The target was the cell wall-binding protein YocH from Jeotgalibaca porci.

Target sequence: MAAENAEKETEPAKEESNEKPKEDTSKEEVPTSGATRMMESTAYSYSEPGSGHITASGLDLYDNPQAIAVDPSVIPLNSIVNVEGYGVAIAADTGGAIKGNIIDVHFTTVEKCVAWGRRQVKVTVMS

Starting nanobody, numbered sequentially along the chain: EVQLVESGGGLVQPGGSLRLSCAASGFTSYLAIMAWFRQAPGKEREGVSGISTGSGSTYYADSVKGRFTISSDNAKNTVYLQMNSLRPEDTAVYYCARLSPHDDDWLNPGLARYWGKGTLVTVSS

Every structure and binding outcome described here was computed rather than measured.

## I51F in CDR2

The first variant, I51F, was inferior to the starting design by the score. Binder Ile51 had no consistent contact with the target, and with phenylalanine there the nanobody could not be placed reliably. This residue usually faces a nanobody's core, so the ring may have disturbed the support for CDR2, but the contacts offered no explanation.

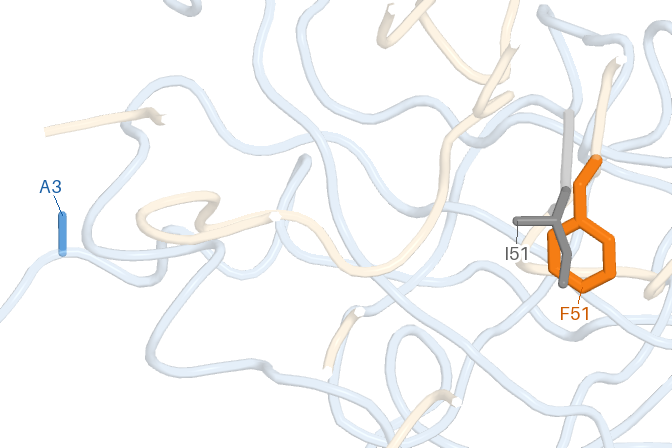
I51F near target Ala3, with the old side chain in gray, the new one in orange and the target in blue. In every panel, a dashed line is a polar contact in that particular model; the text goes by what most predictions agree on, which may be fewer bonds.

## I51D in CDR2

Aspartate at the same position, I51D, left the score essentially unchanged. Again no dependable binding orientation emerged, so the tie was weak evidence that a charge was tolerated here. The starting sequence remained the working design.

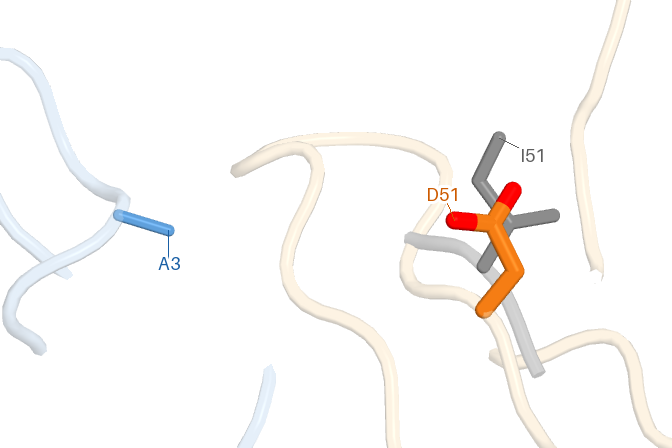
I51D, shown with target Ala3.

## G56Q in CDR2

G56Q was predicted neither to strengthen nor to weaken binding appreciably. The nanobody settled differently on the target, but neither Gly56 nor the longer, polar glutamine found a lasting partner there. The edit was not kept.

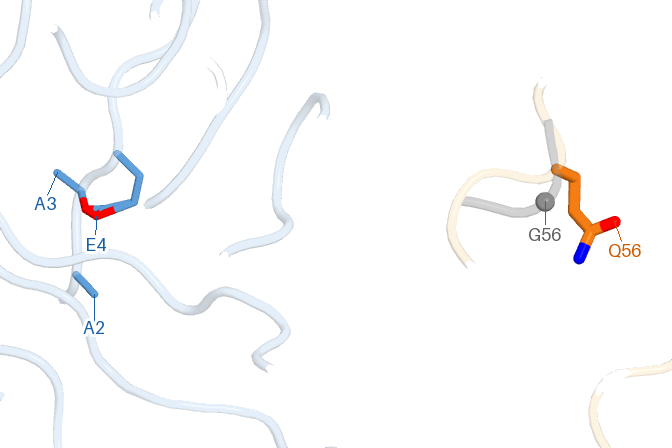
G56Q with target Ala2, Ala3 and Glu4.

## D103E in CDR3

With D103E, the modelled interface improved greatly. Binder Glu103 made the same main-chain hydrogen bond to target Gly96 that aspartate had. The differences lay elsewhere: the nanobody repositioned, and its Arg113 gave up contact with target Gly50 and formed a salt bridge with target Glu48. The extra methylene therefore seemed to act indirectly, perhaps by favoring an orientation that paired those charges. This variant became the working design.

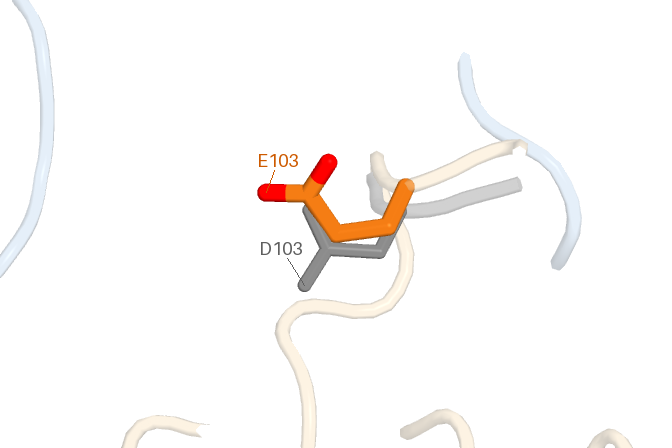
D103E, with no target residue near enough to be drawn.

## P101Y and Y114R

Together, P101Y and Y114R were predicted to diminish binding sharply. Binder Pro101 had been hydrogen-bonded, backbone to backbone, with target Gly96 and Ala97, whereas binder Tyr114 only grazed target Pro49. The variant had no reliable placement. Losing proline's rigidity at so close a contact was a plausible cause, although the effects of the two edits could not be separated.

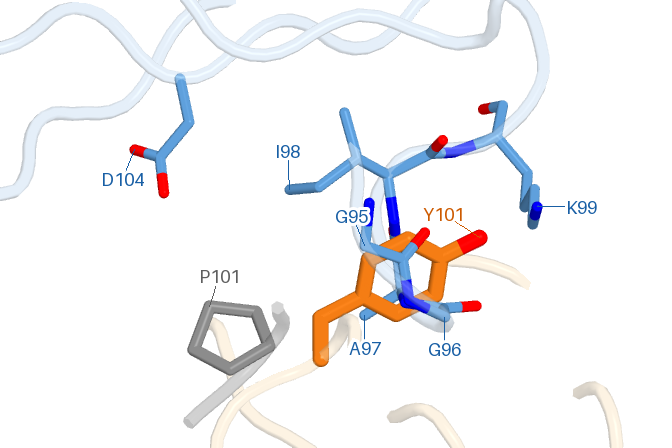
P101Y overlaid on the earlier design's pose, with target Gly95 through Lys99 and Asp104.

## E103S in CDR3

E103S was far inferior to the working design by the score. Serine preserved the main-chain bond to target Gly96, but the nanobody moved, its His102 losing a hydrogen bond to target Asp93 and its Arg113 no longer resting against target Ser51. Since aspartate, glutamate and serine all made the backbone bond, glutamate's advantage presumably came from how its length and charge influenced the loop's placement.

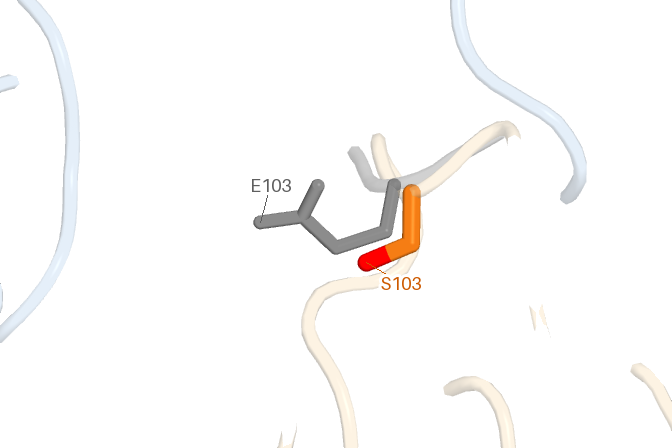
E103S with the old binder overlaid on the new pose and no target residue within drawing range.

## Y114E in CDR3

The modelled interface deteriorated with Y114E. The light contact between binder Tyr114 and target Pro49 disappeared, and glutamate found no regular partner. As the nanobody readjusted, its His102 again lost the bond to target Asp93, and its Arg113 the packing against target Ser51. An aromatic ring may have suited the neighborhood of a proline better than a carboxylate did, especially with acidic Glu48 next along the target chain.

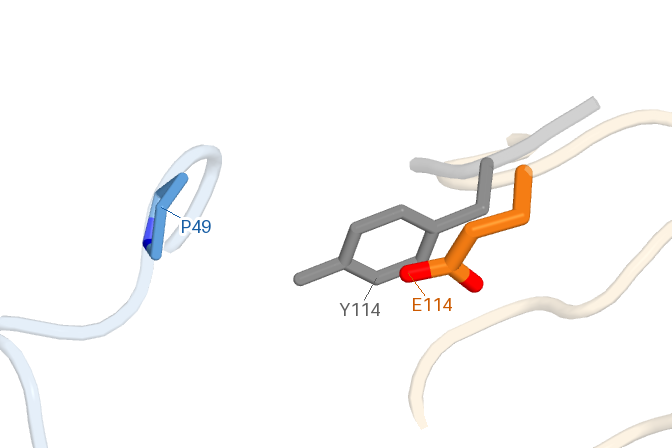
Y114E beside target Pro49.

## P101Y and W106S

Pairing P101Y with W106S was predicted to weaken binding severely. In the working design, binder Trp106 lay against target Gly96, and Pro101 bonded to the backbone of that glycine and of target Ala97. With both replaced, the binding orientation became uncertain. Glycine leaves its backbone exposed to a broad ring such as tryptophan's, which serine could hardly imitate, but either edit might have done the damage.

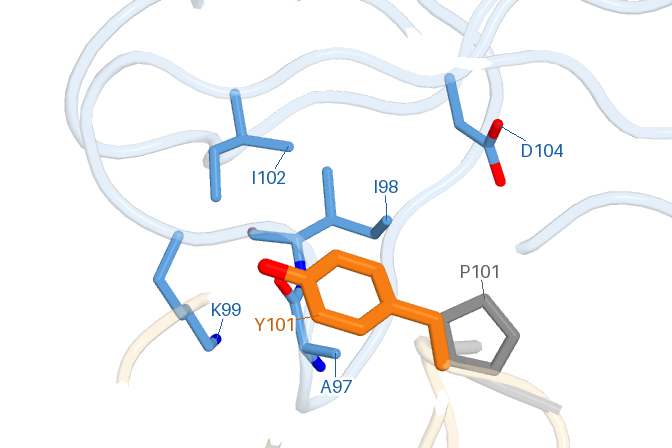
P101Y superposed on the earlier design's pose, with target Ala97, Ile98, Lys99, Ile102 and Asp104.

## H102N and E103N

The variant carrying H102N and E103N proved far inferior by the score. Binder His102 had nestled against target Tyr44 and Asp93 while hydrogen-bonding to target Asp93, Asp104 and the backbone of Thr94. Binder Glu103 had bonded to the main chain of target Gly96. No trustworthy complex emerged with the asparagines. Asparagine can mimic some of histidine's hydrogen bonding but probably could not replace its ring; the simultaneous loss of glutamate, however, left the blame unassigned.

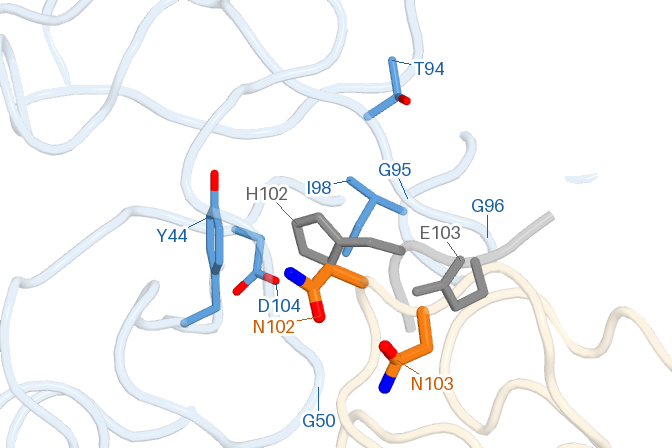
H102N and E103N among target residues including Tyr44, Thr94, Gly96 and Asp104.

## T28Q and D104F

T28Q and D104F together were predicted to boost binding. In CDR1, Thr28 had leaned on target Val114, whereas Gln28 hydrogen-bonded to the backbone of target Ala43. In CDR3, binder Asp104 had bonded to the backbone of target Gly96, and Phe104 instead lay across target Thr94, Gly95 and Gly96. Glutamine's reach and the fit of a flat ring on a glycine-rich surface were both plausible gains, but neither was tested alone.

The nanobody also moved, losing the bond from its His102 to target Asp93 and the packing of its Arg113 against target Ser51. Those losses had accompanied E103S and Y114E too, so they were unlikely to be the whole explanation there. Both edits were carried into the working design.

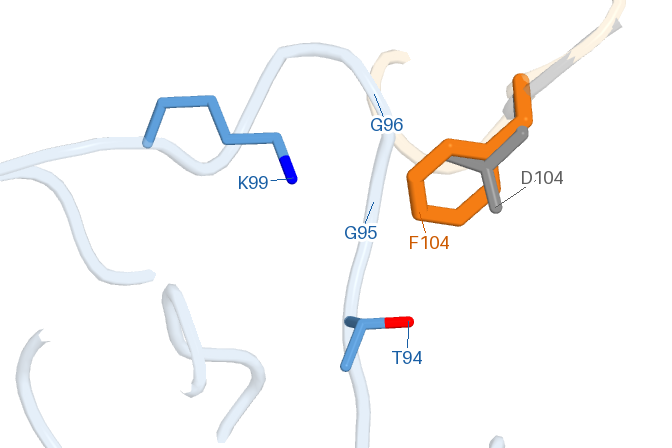
D104F with target Thr94, Gly95, Gly96 and Lys99.

## Y30E and P101L

With Y30E and P101L, the modelled interface deteriorated badly. Binder Tyr30 had hydrogen-bonded to target Glu40 and rested against target Glu40, Thr42 and Arg118, while binder Pro101 held the backbone of target Gly96 and Ala97. The variant could not be positioned with any certainty. Glutamate may have been repelled by target Glu40, and leucine may have crowded or loosened CDR3.

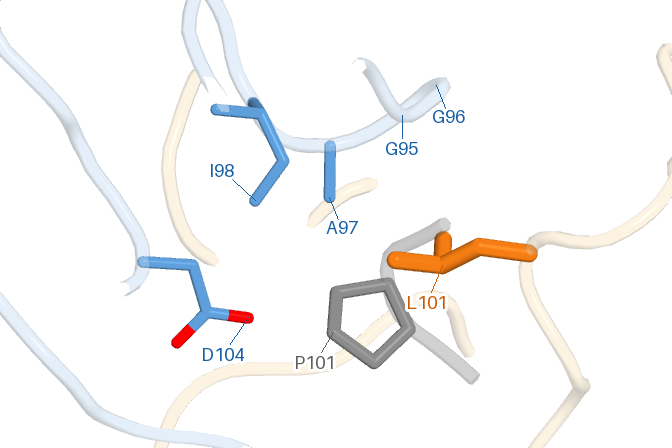
P101L overlaid on the earlier design's pose, with target Gly95 through Ile98 and Asp104.

## G54L and S55N

The neighboring edits G54L and S55N were predicted to diminish binding greatly. Binder Gly54 and Ser55 had only brushed target Ile102. Leu54 now pressed against target Ala97 and Ile102 and bonded through its backbone to target Arg118, while Asn55 skimmed target Lys99 and Ile102.

The nanobody was displaced, however, and CDR1 suffered: Gln28 and Tyr30 lost their hydrogen bonds to target Ala43 and Glu40, and Leu31 came away from target Ala97. The new CDR2 contacts apparently did not repay those losses.

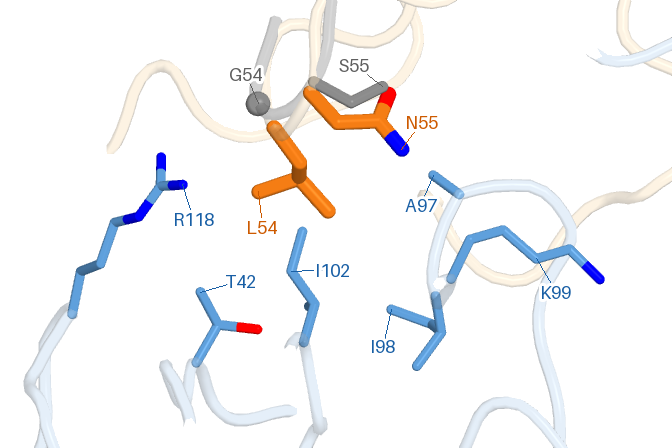
G54L and S55N with the old binder overlaid on the new pose, near target residues including Ala97, Lys99, Ile102 and Arg118.

## Y30K and S55T

By the score, Y30K with S55T was far inferior to the working design. Binder Lys30 retained only a glancing contact with target Arg118, giving up tyrosine's interactions with target Glu40 and Thr42. Thr55 stayed peripheral, like serine, near target Lys99 and Ile102. Binder Gln28 traded its bond to target Ala43 for contact with target Val114. The lost tyrosine looked the likelier cause, though this variant did not isolate it.

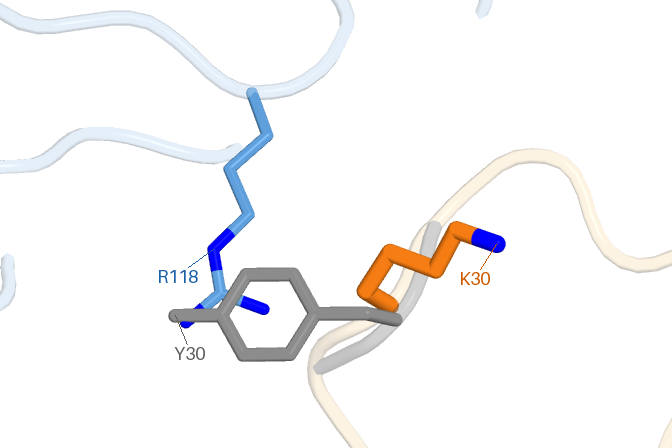
Y30K near target Arg118, with the old binder overlaid on the new pose.

## S52T in CDR2

S52T was predicted to weaken binding markedly. Threonine sat against target Ala97 as serine had, but the nanobody reoriented. Its Leu31 gained contact with target Thr42, its Tyr30 lost both that residue and the bond to target Glu40, and its Gln28 let go of target Ala43. The site may have been too snug for an added methyl group, with the consequences felt in CDR1.

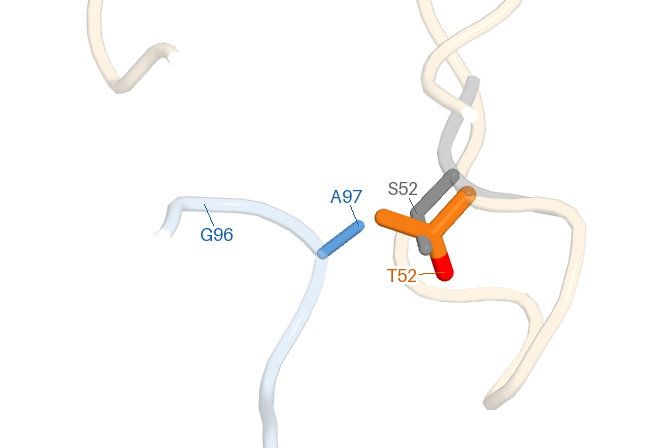
S52T beside target Gly96 and Ala97.

## A32G in CDR1

The modelled interface deteriorated substantially with A32G. Binder Ala32 had made only faint contact with target Ala97, and glycine made none that persisted. The nanobody moved, and its Gln28 lost the bond to target Ala43. So small a contact hardly explained the size of the effect; glycine's flexibility may have unsettled CDR1.

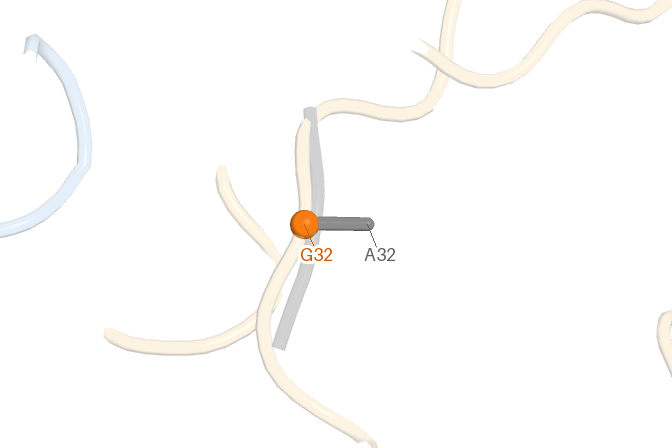
A32G with the old binder superposed on the new pose and no target residue close enough to show.

## P101E in CDR3

On its own, P101E was predicted to diminish binding steeply. Glu101 kept proline's main-chain bonds to target Gly96 and Ala97 and added contact with target Ile98 and Asp104, but this put its carboxylate close to that aspartate's. In the altered orientation, binder Leu31 met target Thr42, while binder Gln28 and Tyr30 lost their bonds to target Ala43 and Glu40. Charge repulsion probably compounded the cost of replacing a compact, rigid residue.

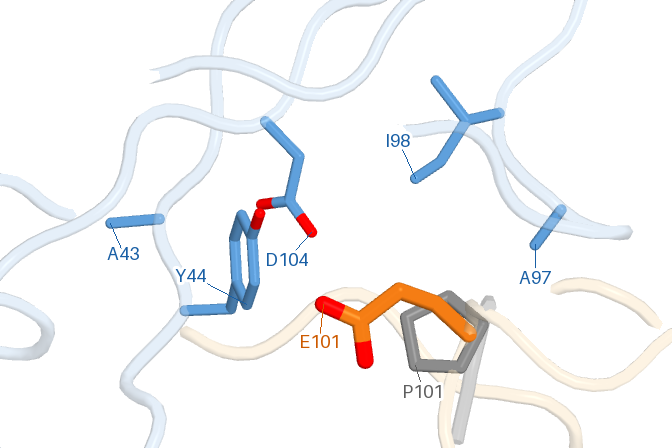
P101E with target Ala43, Tyr44, Ala97, Ile98 and Asp104.

## S55T and P101F

Combining S55T with P101F gave a variant far inferior by the score. Binder Ser55 had scarcely reached target Ile102, whereas Pro101 had bonded to the backbone of target Gly96 and Ala97. No reliable placement was found, as in every paired variant that replaced the proline. That pattern suggested little tolerance for bulk at position 101, although a contribution from S55T could not be excluded.

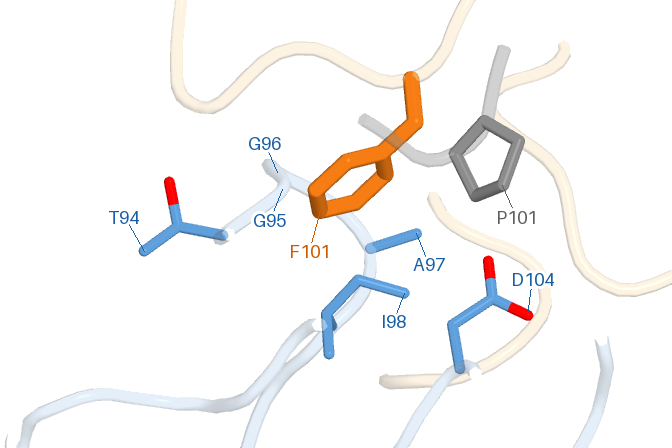
P101F overlaid on the earlier design's pose, with target Thr94 through Ile98 and Asp104.

## The resulting design

The best design carried T28Q, D103E and D104F. It was far superior to the start by the score, and its interface was predicted with confidence.

Final sequence: EVQLVESGGGLVQPGGSLRLSCAASGFQSYLAIMAWFRQAPGKEREGVSGISTGSGSTYYADSVKGRFTISSDNAKNTVYLQMNSLRPEDTAVYYCARLSPHEFDWLNPGLARYWGKGTLVTVSS

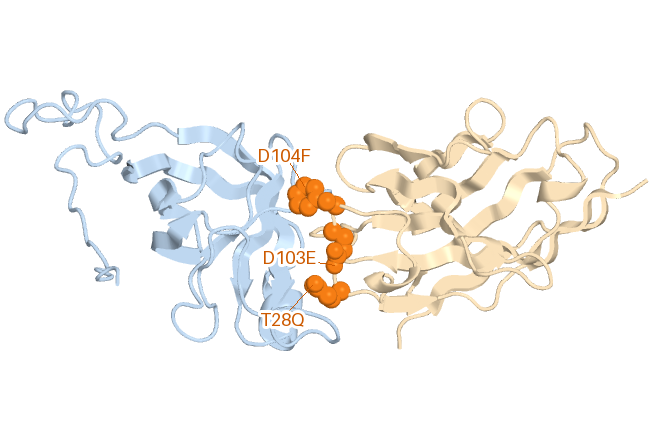
The whole final complex, with the target in pale blue, the binder in pale orange and the side chains changed by T28Q, D103E and D104F as orange spheres.

## What the predictions favored

The predictions favored a CDR3 fitted closely to the target loop from Thr94 to Ile98. That meant compact Pro101 and Glu103 pairing with the target backbone, with glutamate preferred to aspartate or serine, and the rings of Phe104 and Trp106 covering the glycine-rich surface. Binder His102 supplied a polar ring that lay against target Tyr44 and bonded to target Thr94 and Asp104, while binder Arg113 offered a positive charge to target Glu48.

In CDR1, the favored arrangement had Gln28 reaching the backbone of target Ala43, aromatic Tyr30 engaging target Glu40, Thr42 and Arg118, and aliphatic Leu31 and Ile33 against target Ala97. In CDR2, small residues at positions 52, 54 and 55 fared best, although the last two were changed only in paired edits.

The models argued against bulk or negative charge at binder position 101, glycine at 32, phenylalanine at 51 and glutamate at 114. They also disfavored variants that replaced Tyr30, His102 or Trp106 alongside another edit, and those that enlarged CDR2 side chains at the expense of the hydrogen bonds made by CDR1.